Q: The target is an HMA domain-containing protein from Gilvibacter, possibly just one domain of it.

Target sequence: MRPLLSLFAFVFCVAASCNSGQQAKEDSAAKAAKEQMMTAEGYQAATVVVQAESSGCPVVLKLENEYVDPIDLKDEFKTDQLEVWVKFSRLRRMNRCDMAGPVSITEIQKKAE

Starting binder sequence: SAEEIIKILKKYRKKNGKFDSKKVYKALTPEQRKELYDFWEEFAEDPGAPEDPEQELEYIIWNYYIAKKQLLNQ

Predicted starting complex, target first:
């Protein structure tokens, strides 16, 4: 009577058949390491949002917890849904819209891929 | 706390969406007022900066609200 041995064999086979999820975990770990390195360098993740022409802020950056209005964003970054790494300074000037405060970009680069 | 400050800002929001800066200031504790101005001190100098102290307070309140309001959406 060795039902525990058979159960261990089944559990071991089930664990081995989880190899398909291992590749997704490795991609996630590489992505997390990249994000940790960028964050350690002082970058923030952001998504470029192109808005209606009637908006006072035609292009904003969506951060984790706020939107910012990059008044000096170069045209090459004015693509809706573009993912970027950014550093910015908040500016002591009048807001151009109700959703975002004005910032100056100090560093910006497109995310890989 | 930022959450307490945002609740006070919402109380004194006018119909046009702007804040009654004088009432906001009077409603804040000295510690909360310090938190607003500490936030503002991190801002870079700019030729478009407000020159009038009352306008400056309005800008601080507005920028604080925009930057922090998402803390209440949790």
């Amino acid at each position: 009577m060795r039902p525990l041995l058979s159960l261990f064999a089944f559990v071991f086979c089930v664990a081995a058949s989880c190899n398909s999820g291992q590749q997704a975990k490795e991609d996630s770990a590489a992505k997390a390491a990249k994000e940790q390195m960028m964050t350690a360098e002082g970058y923030q993740a952001a998504t470029v949002v192109v808005q209606a022409e009637s908006s006072g802020c035609p292009v904003v950056l969506k951060l984790e917890n706020e939107y910012v209005d990059p008044i000096d964003l170069k045209d090459e970054f004015k693509t809706d849904q573009l993912e970027v790494w950014v550093k910015f300074s908040r500016l002591r000037r009048m807001n151009r819209c109700d959703m975002a405060g004005p910032v100056s970009i100090t560093e910006i680069q497109k995310k890989a891929e | 706390s930022a959450e307490e400050i945002i609740k006070i800002l919402k109380k004194y929001r006018k119909k046009n969406g702007k804040f009654d800066s004088k009432k906001v200031y009077k409603a804040l504790t000295p510690e909360q007022r310090k938190e607003l101005y500490d936030f503002w001190e991190e801002f870079a100098e700019d030729p478009g900066a407000p020159e009038d102290p009352e306008q400056e307070l309005e800008y601080i309140i507005w920028n604080y609200y925009i930057a922090k309001k998402q803390l209440l959406n949790q």

A: All structures and binding effects here are computational predictions, with no experimental measurements behind them.

Q: What does F43W do, in the loop after the binder's third helix?

A: The variant ranks far worse than the starting design. Phe43 rests against the target's Arg90, Leu91 and Arg92, where a strand runs into a loop. With tryptophan there, no reliable bound arrangement emerges. The larger double ring may not fit the space that phenylalanine occupies. Phe43 stays.

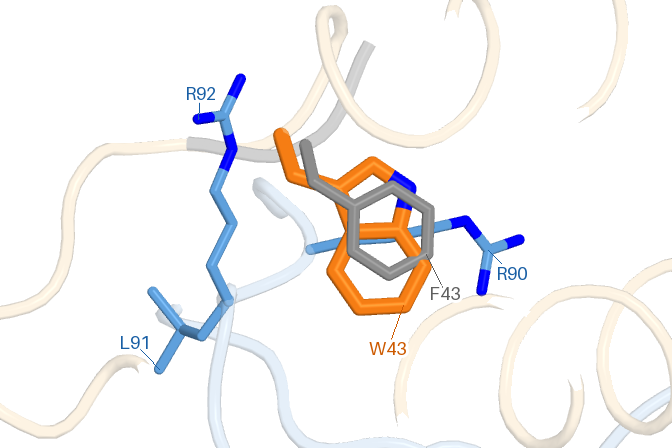
F43W beside the target's Arg90, Leu91 and Arg92, with the old side chain in gray, the new one in orange and target residues in blue. Each close-up shows one of several predicted models, with close polar atoms joined by dashes; the discussion ignores those that don't recur across predictions.

Q: How does W62Q, in the binder's fourth helix, compare with the start?

A: Predicted binding is stronger. Trp62 lies against the target's Asn95 and Asp98, while Gln62 keeps only the contact with Asn95. A smaller, polar side chain plausibly suits these polar loop residues better than a bulky aromatic ring, even though it touches less of the target. This variant becomes the current lead.

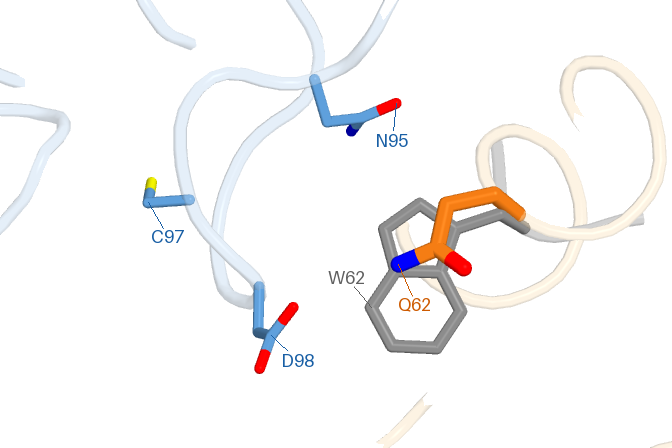
W62Q with the target's Asn95, Cys97 and Asp98.

Q: What about A67H, further along that helix?

A: It ranks far worse than the current lead. Ala67 only grazes the target's Asn65, Glu66 and Arg90, yet with histidine the complex can no longer be modelled with confidence. The alanine may sit in a gap too narrow for a ring, so it is retained.

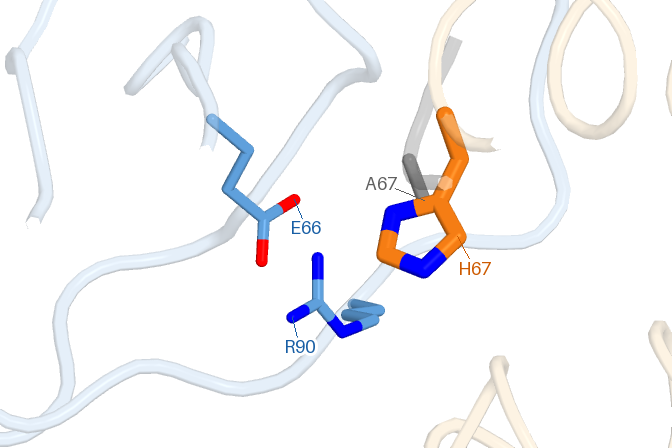
A67H near the target's Glu66 and Arg90.

Q: And E41A, in the binder's third helix?

A: The ranking is essentially unchanged. Glu41 makes only glancing contact with the target's Arg92, and alanine does the same. Although glutamate could in principle pair with arginine, this one appears to contribute little through its charge. The current lead keeps Glu41.

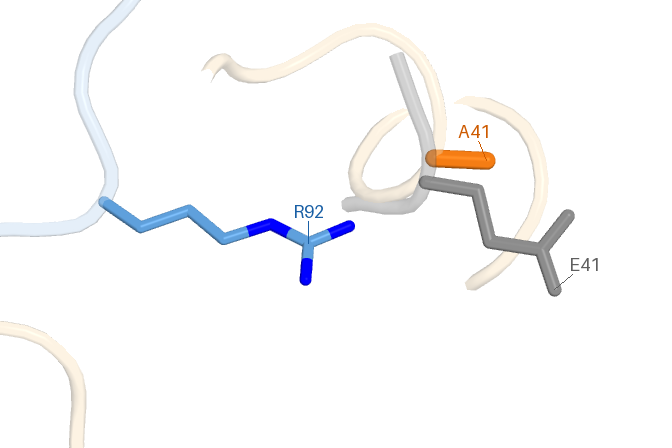
E41A alongside the target's Arg92.

Q: What happens with I66R, in the fourth helix?

A: Predicted binding becomes much weaker. In the current lead, Ile66 packs against the target's Asp98 and Ala100. Arginine still touches Ala100 and forms a hydrogen bond to the backbone of Asp98. Nearby, the binder's Gln62 gains a hydrogen bond to the target's Asn95, while the binder's Asn63 loses its own.

The new bonds evidently do not make up for what is given away, which may be both the compact hydrophobic packing of isoleucine and the Asn63 bond. The substitution is dropped.

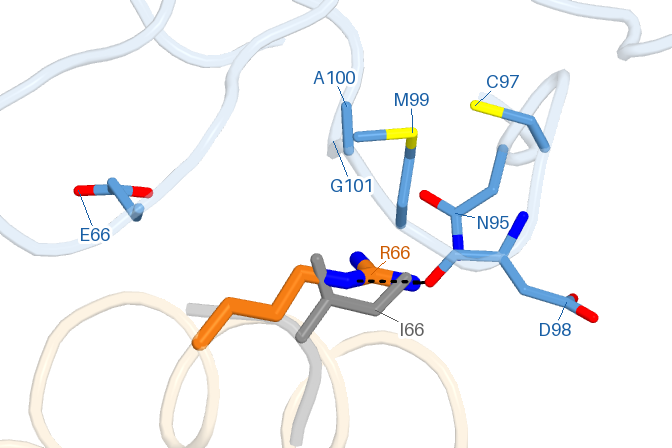
I66R among the target's Glu66, Asn95, Cys97, Asp98, Met99, Ala100 and Gly101.

Q: How does the binder fare with F43I?

A: Far worse than the current lead in the ranking. Phe43 leans on the target's Arg90 and Arg92 in that design, and the isoleucine variant yields no dependable model of the complex. Isoleucine is hydrophobic too, but it branches close to the backbone and has no flat face to lay against arginine. Together with the tryptophan result, this suggests that the position needs a particular shape, so phenylalanine remains.

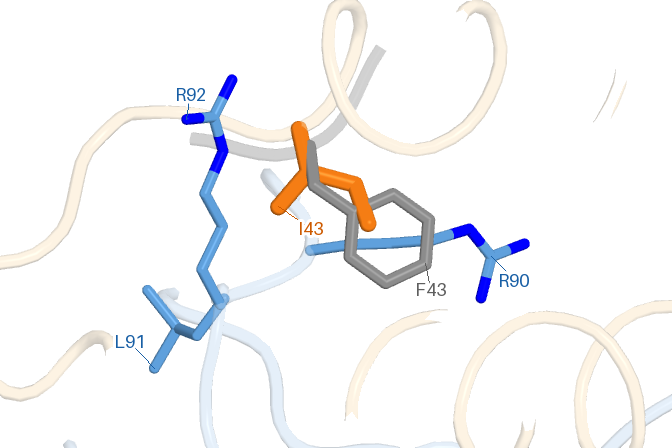
F43I next to the target's Arg90, Leu91 and Arg92.

Q: What is the effect of S1G, at the binder's N-terminus?

A: There is no appreciable change in predicted binding. Neither serine nor glycine makes lasting contact with the target from this position, so removing the small side chain has little to act on. Ser1 is kept.

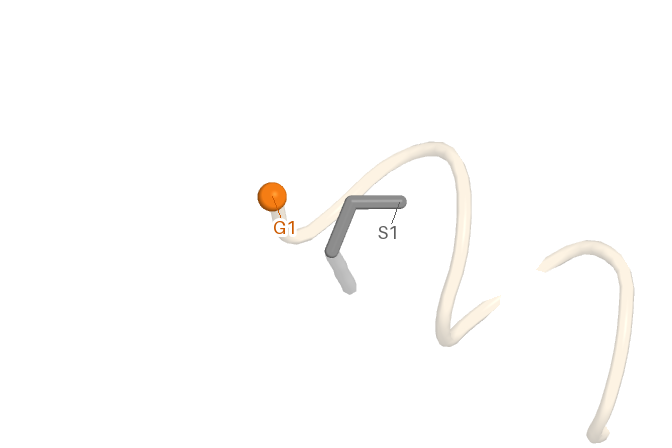
S1G, with no target residue close enough to be drawn.

Q: What does E41D do?

A: It ranks about level with the current lead. Aspartate keeps the negative charge on a shorter side chain and, like glutamate, only brushes the target's Arg92. The binder's Ala49 stops packing against that arginine, at no evident cost. Position 41 seems indifferent to both the changes tried, and the current lead stands.

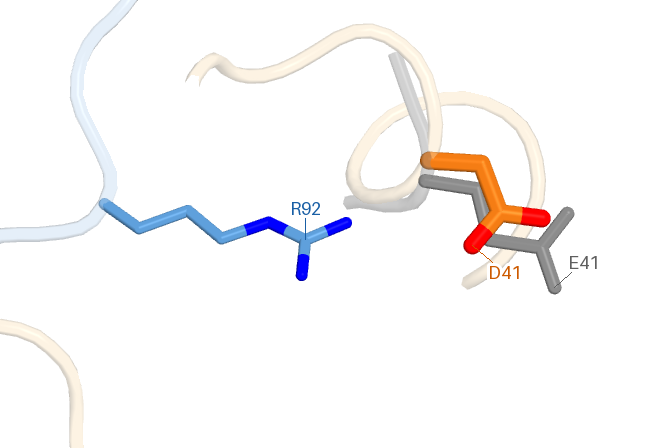
E41D close to the target's Arg92.

Q: And Q70H, toward the end of the fourth helix?

A: This variant ranks better. Both Gln70 and His70 pack against the target's Asn65, a loop residue, so the contacts alone do not explain the gain. One possibility is that the flat, less flexible histidine ring sits more neatly against the asparagine while remaining polar. The current lead now carries W62Q and Q70H.

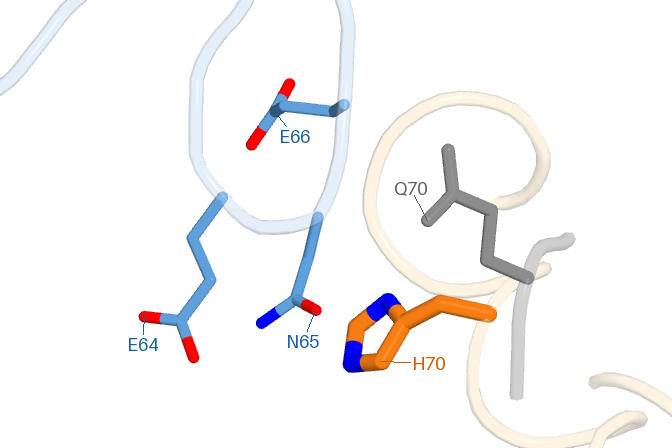
Q70H with the target's Glu64, Asn65 and Glu66.

Q: What comes of N16H, in a loop early in the binder?

A: The predictions show stronger binding. Asn16 scarcely reaches the target's Asp98, and the same is true of His16. The differences appear elsewhere: the binder's Tyr59 gains packing against the target's Arg93, and the binder's Gln62 loses its contact with the target's Asn95. The benefit may be indirect, through a small shift in how the fourth helix meets the target loop. N16H joins the current lead.

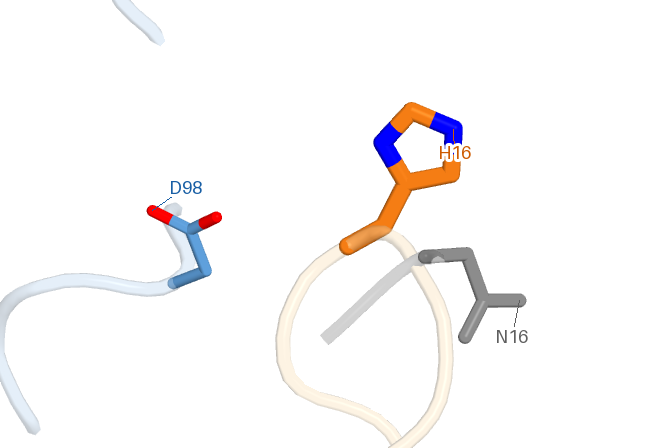
N16H near the target's Asp98.

Q: How does H70K compare?

A: It ranks far below the current lead. Lysine packs against the target's Asn65 just as histidine does, so the contacts give no clear cause. The target has glutamates on either side of Asn65, but adding a positive charge here brings no predicted benefit. A long, flexible chain may be a poorer match for this spot than a compact ring. His70 stays.

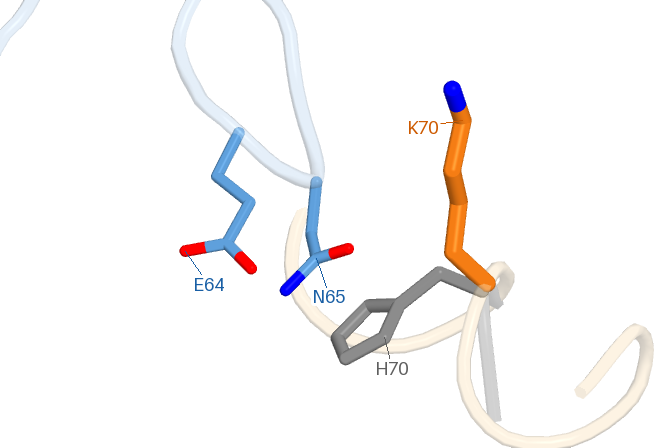
H70K beside the target's Glu64 and Asn65.

Q: What about A49V, in the loop between the third and fourth helices?

A: Much weaker binding is predicted. Ala49 makes a backbone-to-backbone hydrogen bond with the target's Arg92. Valine keeps that bond and adds packing against the same residue, so the loss is not obvious from the contacts. Its branched side chain may crowd the arginine or strain the binder's loop. The current lead keeps alanine.

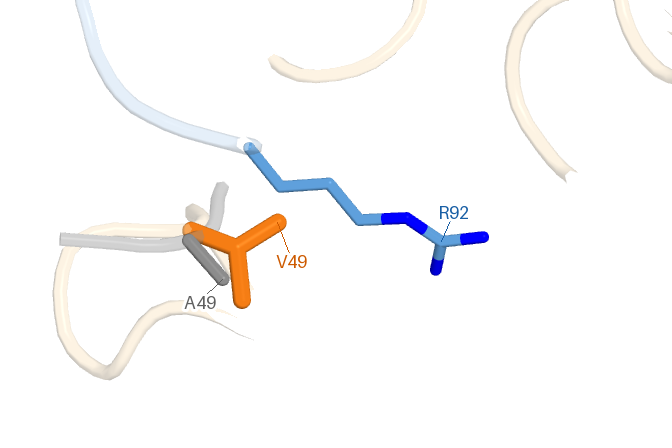
A49V next to the target's Arg92.

Q: What happens with F43L?

A: The variant falls far behind the current lead in the ranking. Like phenylalanine, leucine touches the target's Arg90, Leu91 and Arg92, and both it and the binder's Glu41 gain backbone hydrogen bonds to Arg92. However, the binder's Phe39 loses its packing on Arg90, its Glu45 loses a salt bridge to Arg92, and its Asp46 no longer packs on Arg92.

The phenylalanine ring therefore seems to help hold its neighbours in position around these arginines, a role that tryptophan, isoleucine and leucine all appear unable to fill. Phe43 is retained.

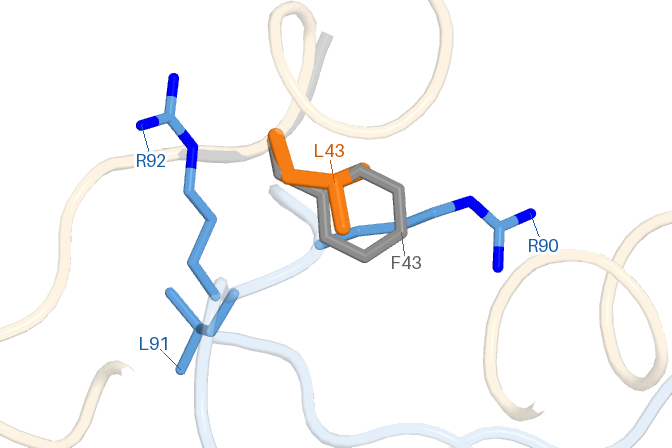
F43L with the target's Arg90, Leu91 and Arg92.

Q: And A67V?

A: Its ranking is far worse. Ala67 has only slight contact with the target's Glu66 and Arg90 in the current lead, but valine leaves the binder without a convincing placement on the target. Since histidine has the same effect, limited room is a likely explanation, even for a modest increase in size. Alanine stays in place.

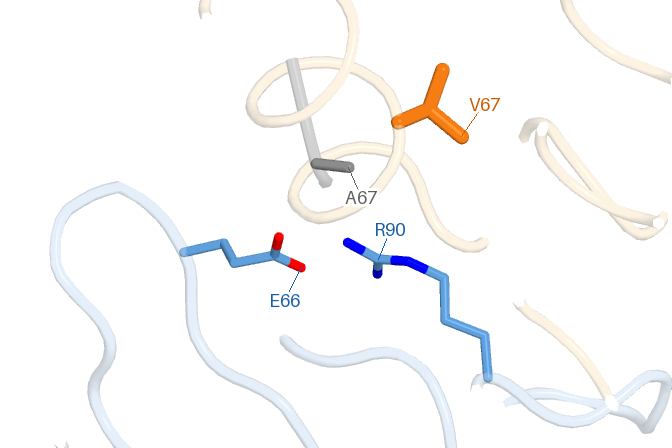
A67V laid onto the earlier design's pose, with the target's Glu66 and Arg90.

Q: What does N63Y do, in the fourth helix?

A: It makes predicted binding far weaker. Asn63 forms a hydrogen bond with the target's Asn95. Tyrosine instead reaches the target's Arg90, Gly101 and Pro102, with a hydrogen bond to the Pro102 backbone. Meanwhile, the binder's Phe39 loses its packing on Arg90, and its Ala44 loses the backbone hydrogen bond with the target's Arg92.

The large ring appears to win its new contacts by disturbing established ones. The substitution is not carried forward.

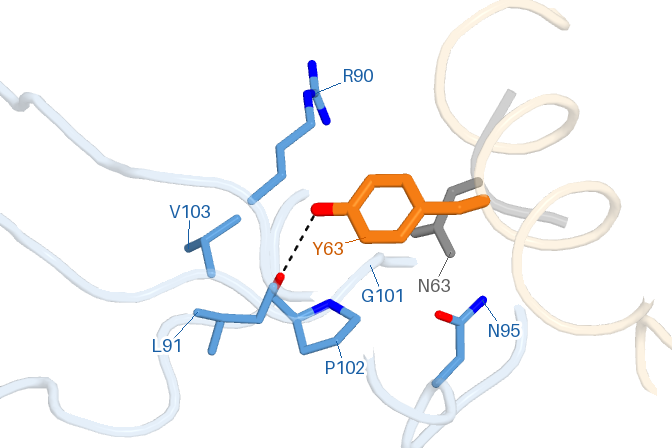
N63Y among the target's Arg90, Leu91, Asn95, Gly101, Pro102 and Val103.

Q: How does A44S, in the loop after the third helix, turn out?

A: Predicted binding stays about the same. Ala44 forms backbone-to-backbone hydrogen bonds with the target's Arg90 and Arg92, and serine preserves them. Because these bonds use main-chain atoms, another small side chain can plausibly be accommodated without helping or harming. The current lead keeps Ala44.

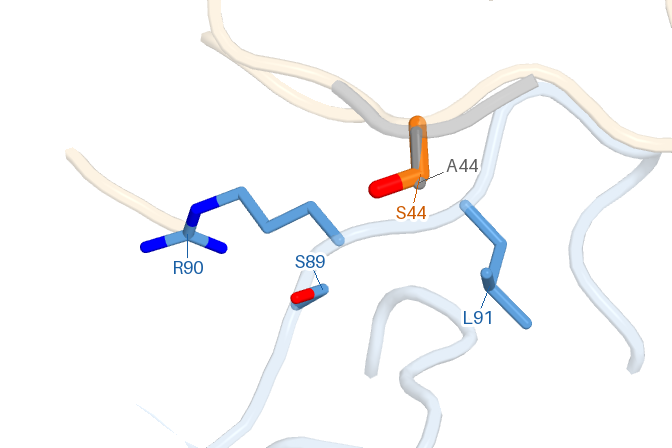
A44S beside the target's Ser89, Arg90 and Leu91.

Q: Which design is best overall?

A: The one carrying W62Q, Q70H and N16H. It ranks far better than the starting design, and its interface is predicted with confidence.

Final binder sequence: SAEEIIKILKKYRKKHGKFDSKKVYKALTPEQRKELYDFWEEFAEDPGAPEDPEQELEYIIQNYYIAKKHLLNQ

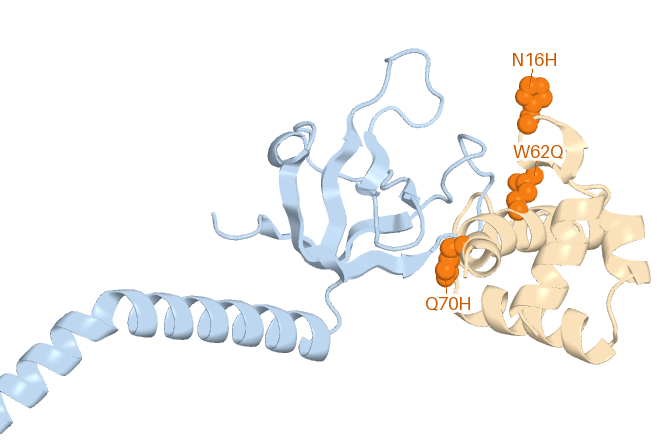
The whole final complex, with the target in pale blue, the binder in pale orange and the side chains that differ from the start as orange spheres.

Q: What does this target want from a binder?

A: The predictions favor a close fit around the target's Arg90 to Arg93. The binder's Phe39 and Trp40 supply aromatic packing, Glu45 and Asp46 form salt bridges with Arg92 and Arg93 respectively, and Trp40, Ala44 and Ala49 make hydrogen bonds through their backbones. Of these, only the alanines are tested by substitution: position 44 accepts serine, while position 49 prefers alanine to valine. At position 43, phenylalanine is strongly favored over every alternative tried.

Along the binder's fourth helix, the models favor a small hydrogen-bonding Asn63 facing the target's Asn95, a hydrophobic Ile66 against its Met99 and Ala100, and a small Ala67. The binder's Tyr59 covers the target's Arg93 and Met94. Glutamine is preferred to tryptophan at binder position 62, and histidine does best at position 70, against the target's Asn65. Histidine also helps at binder position 16, perhaps indirectly, while positions 1 and 41 tolerate the changes tried.

The predictions argue against extra bulk at binder positions 49, 63 and 67, and against long, positively charged side chains at 66 and 70. They also caution against judging a substitution by the contacts it adds, since a new hydrogen bond can come at the expense of the surrounding fit.